# A nanobody against a bacterial glyoxalase-family protein, edit by edit

The starting design is a 125-residue nanobody that sits against two helices and neighboring loops of its target, a bacterial glyoxalase/bleomycin resistance/dioxygenase family protein. All structures and outcomes here are computed, with no confirmation by experiment.

Target sequence: MLHIAYVNVFVRDLDRATVFYRDALGLQPQYASPEHGYASFAAGGVRLGIAVPGPEQSELVGRHTGVGLEVADLEAAYERLSGLGAHFAMPPTRQPWGGFMAMVADPDGNVFYLEQVAVERS

Starting binder: DVQLVESGGGLVQAGGSLRLSCAASGFSIDKHAVYWGRQAPGKGREWVSGINPAYDKAAYASSVKGRFTISRDNAKNTLYLQMNNLKPEDTALYYCAKVRSDSTKVADSFDYDYWGQGTQVTVSS

In silico complex, binder last:
Amino acid sequence: MLHIAYVNVFVRDLDRATVFYRDALGLQPQYASPEHGYASFAAGGVRLGIAVPGPEQSELVGRHTGVGLEVADLEAAYERLSGLGAHFAMPPTRQPWGGFMAMVADPDGNVFYLEQVAVERS
Amino acid sequence: DVQLVESGGGLVQAGGSLRLSCAASGFSIDKHAVYWGRQAPGKGREWVSGINPAYDKAAYASSVKGRFTISRDNAKNTLYLQMNNLKPEDTALYYCAKVRSDSTKVADSFDYDYWGQGTQVTVSS
């Protein structure tokens, strides 16, 4: 059986990026290998890795990751992350299909969805 | 052990100024996101101002922007809040805080962070 074990996000500077995932997002560090330009964080049972790419792969930095992170209170998360300096590509916005979402960037422009925990079913 | 000790509070007239200090130990303030929060009587905690090394800029709540200035002295491992043009609504217990990073979920509340004991600021009208 296959399951998602990890997601890697590419960054320019491991130490600066670590501050975002550790301090802004509040995720617990799991592993660090600075000599290999890699660190990882616990994210709801999935390993969220950050990696410095080799020179030929530098274009992997600064992408929309397509990864959605859930929060219980999106407006509170928005205030917290904004207060901690994070840039939002999209502020908390109700989507046409009913989702309440934002888009937040790490220091290198990697973008995540933040989605409020689904409202109770109608 | 993370420790945060606030000082510099007191009683001040409206329009006055105070400078708060937060002596930090157990971590380096130049390597971690740190902030000031406050709690007015009968109210929840409110974020006031923060510094995050990842983004190299200070941020302020709209209620204090232009009046308060956050700064730090890395050699003393100390965070400061310069408060000018104080108003009665600024009356609160002021805390400095270090973000907590021991979760598997994205933090959506300042309540889970490490907070100091606080220093009281009282602004008379």

Numbering runs sequentially along each chain, without an antibody scheme. The binder's CDR1 loop meets target R22 and D23, while CDR2 covers target V19 and the region around L84. CDR3 follows the target backbone from L25 to Q28, tucks its V106 against target L25, L69 and V71, and forms a salt bridge from its D113 to target R80.

Each trial edits the current lead, the best design so far, and is compared with it.

## Trial 1: T104S+A107V

Q: Binder T104 touches target A42, and binder A107 rests on target R80. Is T104S+A107V predicted to strengthen or weaken binding?

A: Predicted to strengthen it, and both edits carry forward. Binder V107 adds contact with target G26 and a backbone hydrogen bond to R80, while binder S104 gives up target A42. Valine's extra bulk may fit more snugly, though neither edit is tested alone.

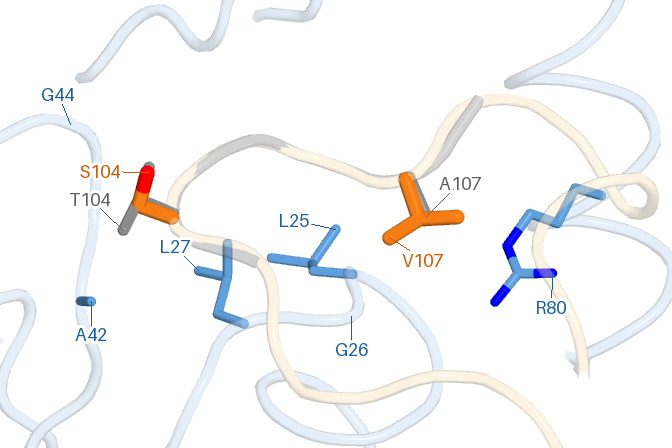
T104S+A107V near target L25, G26, A42, G44 and R80, with old side chains gray, new ones orange and target residues blue. Dashes in these pictures mark polar contacts in a single prediction; the text counts only contacts that most of the models share.

## Trial 2: K105G

Q: Binder K105 only grazes target L25, L27 and E120. How does K105G change binding?

A: It sharply erodes predicted binding. The glycine gains a backbone hydrogen bond with target G26, but binder S103 and S104 lose theirs with target G26, Q28 and G44. Glycine's flexibility probably lets the loop slip out of shape.

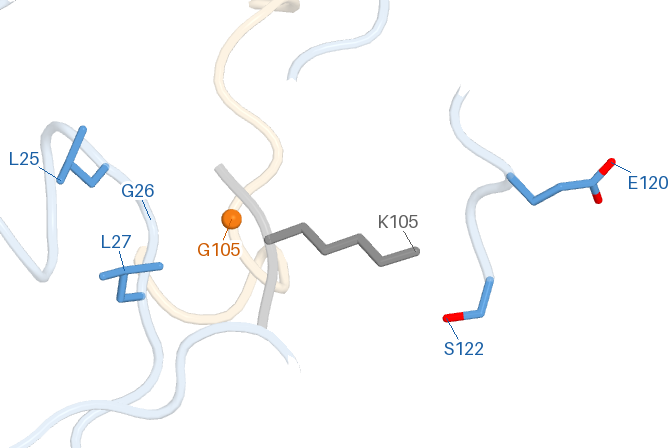
K105G beside target L25, G26, L27 and E120.

## Trial 3: S103P+K105G

Q: Binder S103 pairs its backbone with target G26 and Q28, while binder K105 makes little contact. What would you anticipate from S103P+K105G?

A: A large predicted decline. Binder P103 leans on target Q28 without either hydrogen bond. Proline's missing backbone NH may contribute, but K105G is already costly alone.

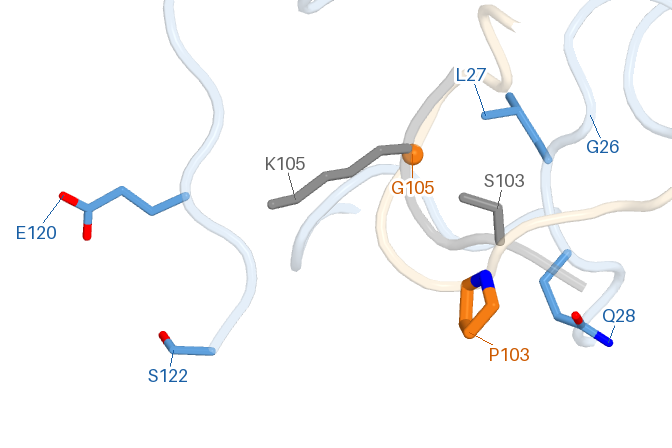
S103P+K105G near target G26, L27 and Q28.

## Trial 4: S101G+S103H

Q: Binder S101 touches target R22, and binder S103 bonds with target G26 and Q28. What does S101G+S103H do to affinity?

A: It lowers predicted affinity. The histidine keeps both backbone bonds, but the glycine only skims target R22. Lost packing or a looser loop could be responsible, though the edits cannot be separated.

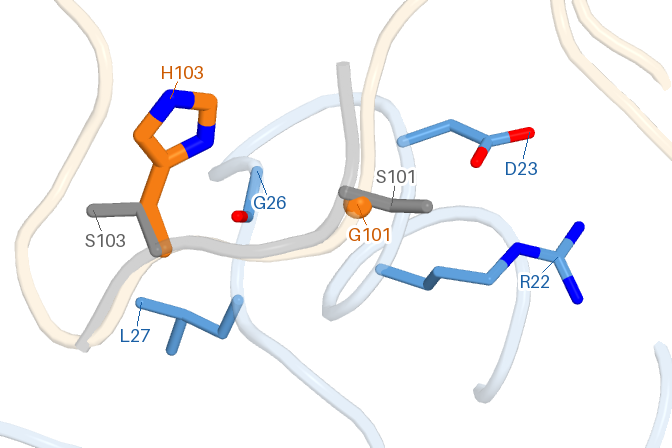
S101G+S103H near target R22, D23, G26 and L27.

## Trial 5: P53R

Q: In CDR2, binder P53 sits against target V19. Weaker or stronger: the binder with P53R?

A: Predicted to be far weaker. The arginine cannot be placed reliably, so its contacts offer no explanation. A long, charged side chain may be a poor substitute for a compact ring beside valine.

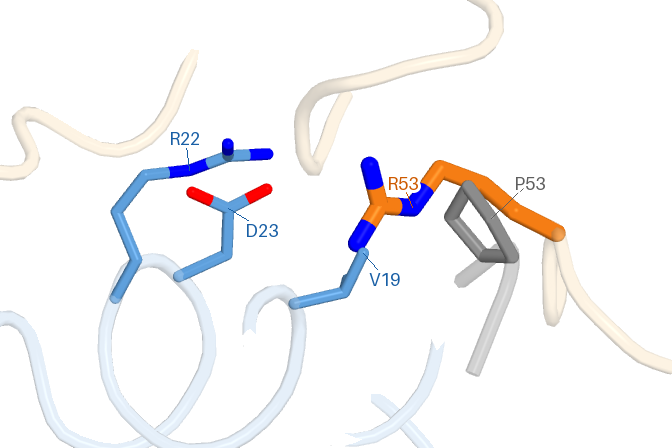
The P53R variant laid onto the earlier design's pose, near target V19, R22 and D23.

## Trial 6: Y55F+F110W

Q: Binder Y55 covers target G85, A86 and P107, and binder F110 meets target E79 and R80. Is Y55F+F110W predicted to strengthen or weaken binding?

A: Neither; predicted binding stays about the same, and the current lead stands. Binder F55 adds target F20, while binder W110 trades target E79 for L84. Both sites may accept related aromatic rings, unless opposing effects cancel.

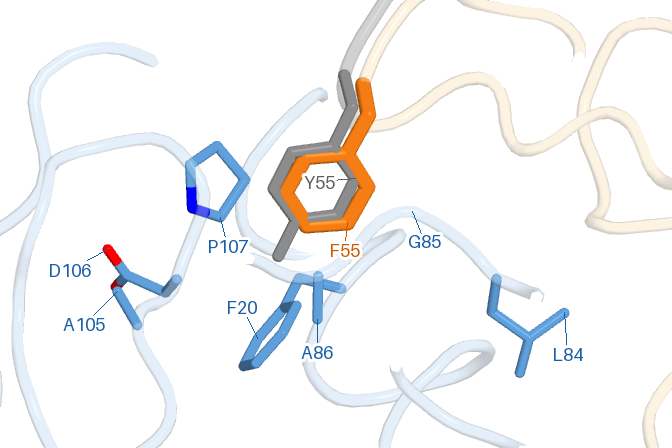
Y55F among target F20, G85, A86 and P107.

## Trial 7: A54F+S109W

Q: Binder A54 contacts target V19, and binder S109 just brushes target R80. How does A54F+S109W change binding?

A: It greatly erodes modelled binding. The placement of both rings is uncertain, so crowding is only a guess.

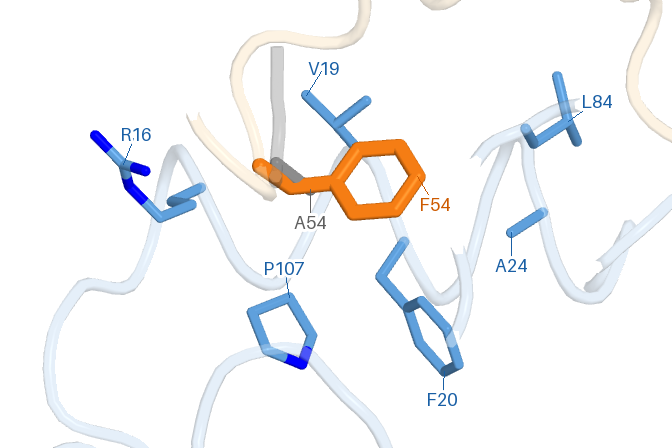
A54F near target R16, V19, F20 and L84.

## Trial 8: G50S+S104D

Q: Binder G50 scarcely reaches target G83, and binder S104 shares a backbone hydrogen bond with target G44. What would you anticipate from G50S+S104D?

A: A predicted improvement, so both edits join the current lead. Binder S50 hydrogen-bonds to the backbone of target G83. Binder D104 keeps its backbone bond and settles against target A42 and G44. Either the added hydroxyl or the closer packing could explain the gain.

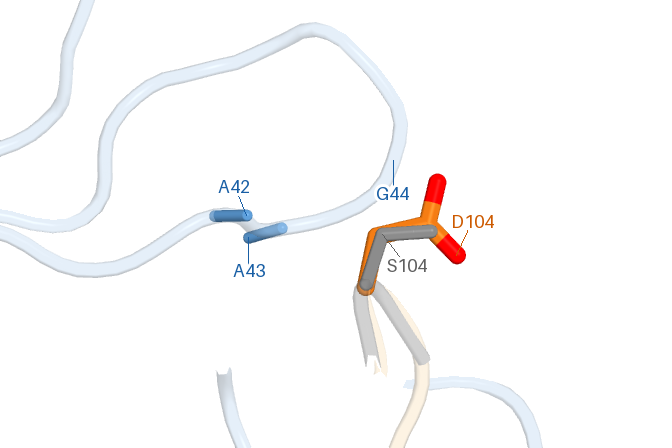
S104D beside target A42, A43 and G44.

## Trial 9: S103N+F110Y

Q: Binder S103 still pairs with target G26 and Q28, and binder F110 now lies on target R80 and L84. What does S103N+F110Y do to affinity?

A: It lowers computed affinity. The asparagine adds a hydrogen bond to the backbone of target G26, but the tyrosine loses target L84, and binder V107 loses its bond to target R80. The new bond may not repay the disturbance elsewhere.

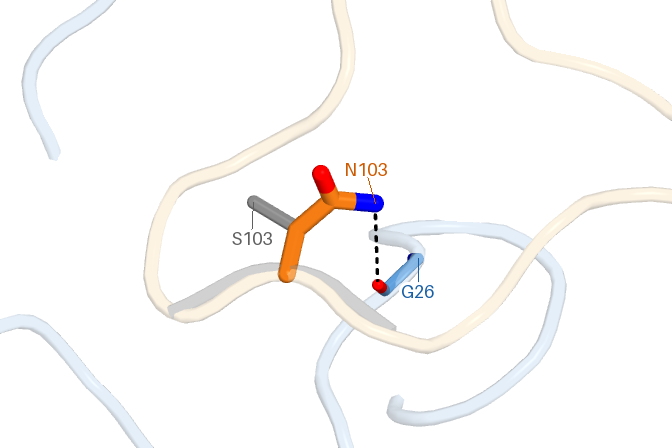
S103N beside target G26.

## Trial 10: V107Y+F110M

Q: Binder V107 engages target L25, G26 and R80, and binder F110 touches target R80 and L84. Weaker or stronger with V107Y+F110M?

A: Much weaker, by prediction. Both new residues merely graze target R80, and backbone bonds to target L25 and G26 disappear. Tyrosine may be too large for a spot where the backbones run close, although methionine could share the blame.

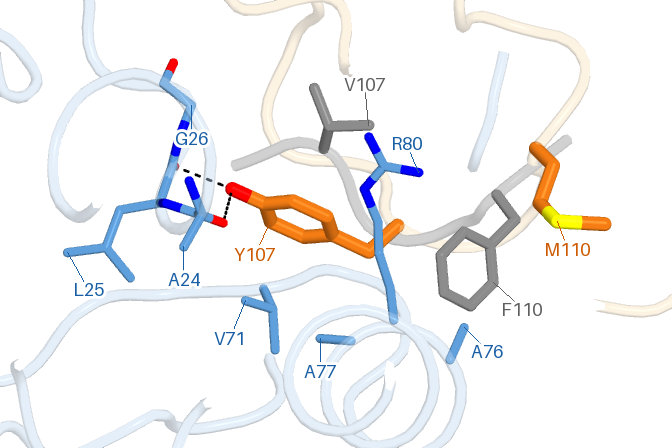
V107Y+F110M near target L25, G26 and R80, with the old binder laid onto the new pose.

## Trial 11: D102Y+S109D

Q: Binder D102 has a backbone bond with target G26, while binder S109 hardly meets target R80. Is D102Y+S109D predicted to strengthen or weaken binding?

A: Predicted to weaken it greatly. The tyrosine rests on target Q28 and the aspartate forms a salt bridge with target R121, but binder positions 102 and 103 lose their backbone pairing. That loss, particularly at S103, probably outweighs the new charge pair.

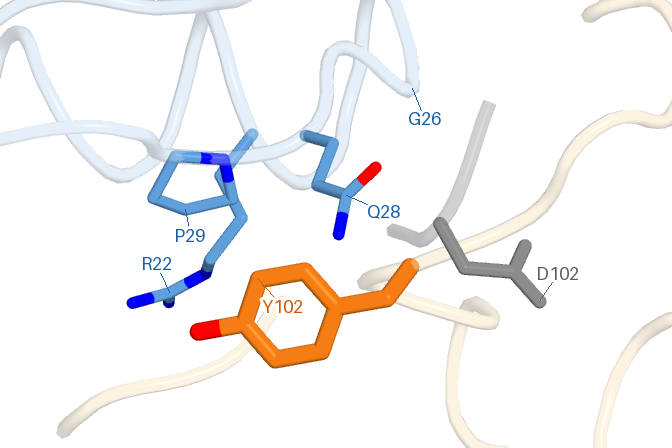
D102Y near target R22, G26, Q28 and P29.

## Trial 12: V106L+S109D

Q: Binder V106 nestles among target L25, L69 and V71, while binder S109 sits at the fringe of target R80. How does V106L+S109D change binding?

A: It erodes predicted binding severely. The leucine loses target L69, binder D108 loses its bond to target A72, and binder D109 gains nothing. This hydrophobic patch may prefer valine's shape, but S109D also appears in the previous decline and could contribute.

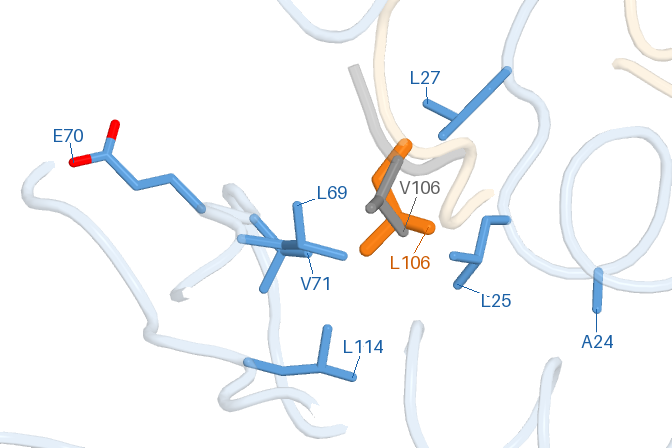
V106L among target L25, L69 and V71.

## Trial 13: V99P

Q: Binder V99 touches target D23, R80 and L84. What would you anticipate from V99P?

A: A predicted improvement, and the edit carries forward. Proline keeps target D23 and L84, and binder Y35 now reaches that leucine too, though binder D102 loses its bond with target G26. The rigid ring may steady the base of CDR3.

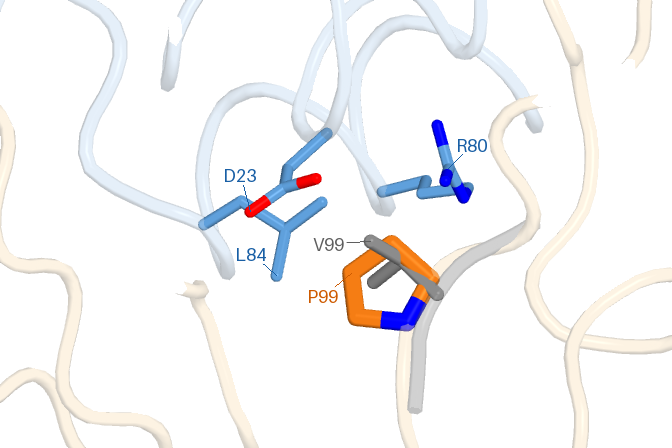
V99P near target D23, R80 and L84.

## Trial 14: P53W+F110E

Q: Binder P53 contacts target V19, and binder F110 now meets target E79 and R80. What does P53W+F110E do to affinity?

A: It lowers expected affinity steeply. The tryptophan leaves target V19 for D15 and R16, and the glutamate makes almost no contact. As with P53R, bulk may be the problem, though placing an acid near target E79 could also hurt.

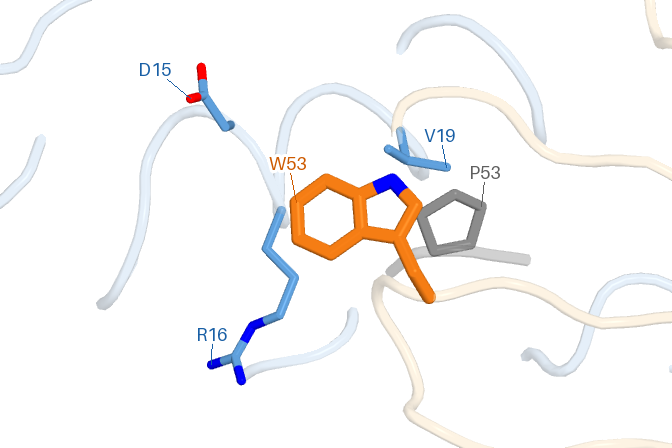
P53W near target D15, R16 and V19.

## Trial 15: D108Y

Q: Binder D108 touches target V71 and A77 and hydrogen-bonds to the backbone of target A72 and D73. Weaker or stronger with D108Y?

A: Predicted to be weaker. The ring adds contact with target L25 and G26 but forfeits the bonds to A72 and D73. A short carboxylate probably suits this exposed backbone better than extra packing does.

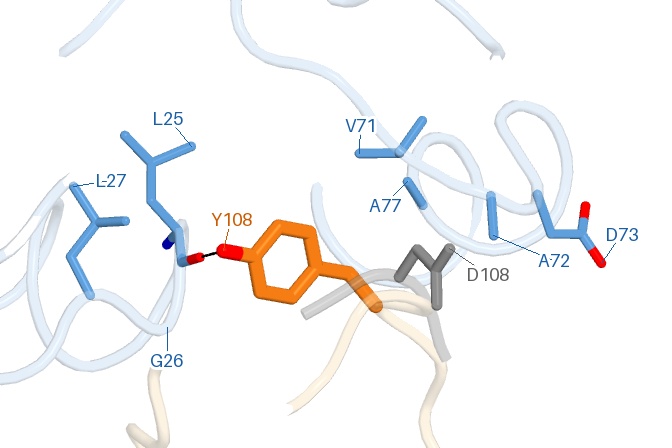
D108Y near target L25, G26, V71, A72, D73 and A77.

## Trial 16: A54W

Q: Binder A54 now touches target R16 and V19. Is A54W predicted to strengthen or weaken binding?

A: Predicted to weaken it. Tryptophan spreads onto target F20, A24, L84 to A86, and P107, while binder N52 loses its hydrogen bond and packing with target L84. The ring appears to gain surface at its neighbor's expense.

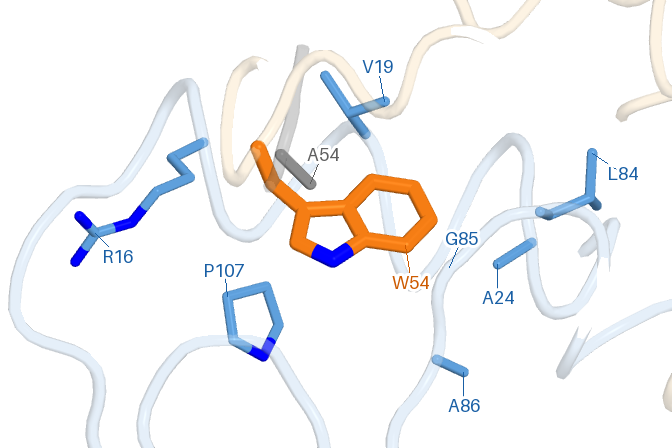
A54W among target R16, V19, A24, L84 and P107.

## The final design: G50S+V99P+T104D+A107V

The best design overall comes from trial 13 and is predicted to bind far better than the start, with a confidently modelled interface.

Final binder: DVQLVESGGGLVQAGGSLRLSCAASGFSIDKHAVYWGRQAPGKGREWVSSINPAYDKAAYASSVKGRFTISRDNAKNTLYLQMNNLKPEDTALYYCAKPRSDSDKVVDSFDYDYWGQGTQVTVSS

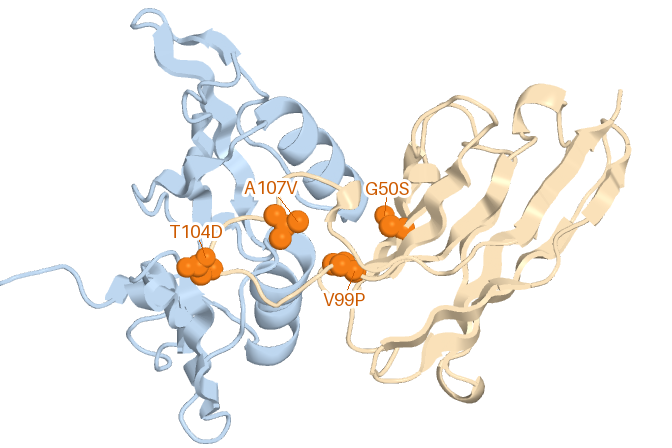
The whole final complex, with the target pale blue, the binder pale orange and side chains that differ from the start as orange spheres.

## What this target wants from a binder

The predictions favor a CDR3 whose backbone stays paired with the target's: binder position 103 with target G26 and Q28, binder 104 with target G44, and binder 107 with target L25. Within the binder, proline at 99 and lysine over glycine at 105 have support from single edits, as does aspartate at 108 for bonding to the target backbone. Binder S103, D104, the compact hydrophobic V106 and V107, and an aromatic F110 against target R80 are favored only on the evidence of paired edits.

In CDR2, the predictions favor small residues, binder P53 and A54, against target V19. The best design also offers polar S50 and N52 to the backbone of target G83 and L84, and an aromatic ring at 55. Its CDR1 contacts and D113 salt bridge persist, but no trial edits them.

The predictions argue against bulky residues at binder 53 and 54, glycine at 105, tyrosine at 108 and possibly 107, and new contacts that come at the cost of the CDR3 backbone pairings named above.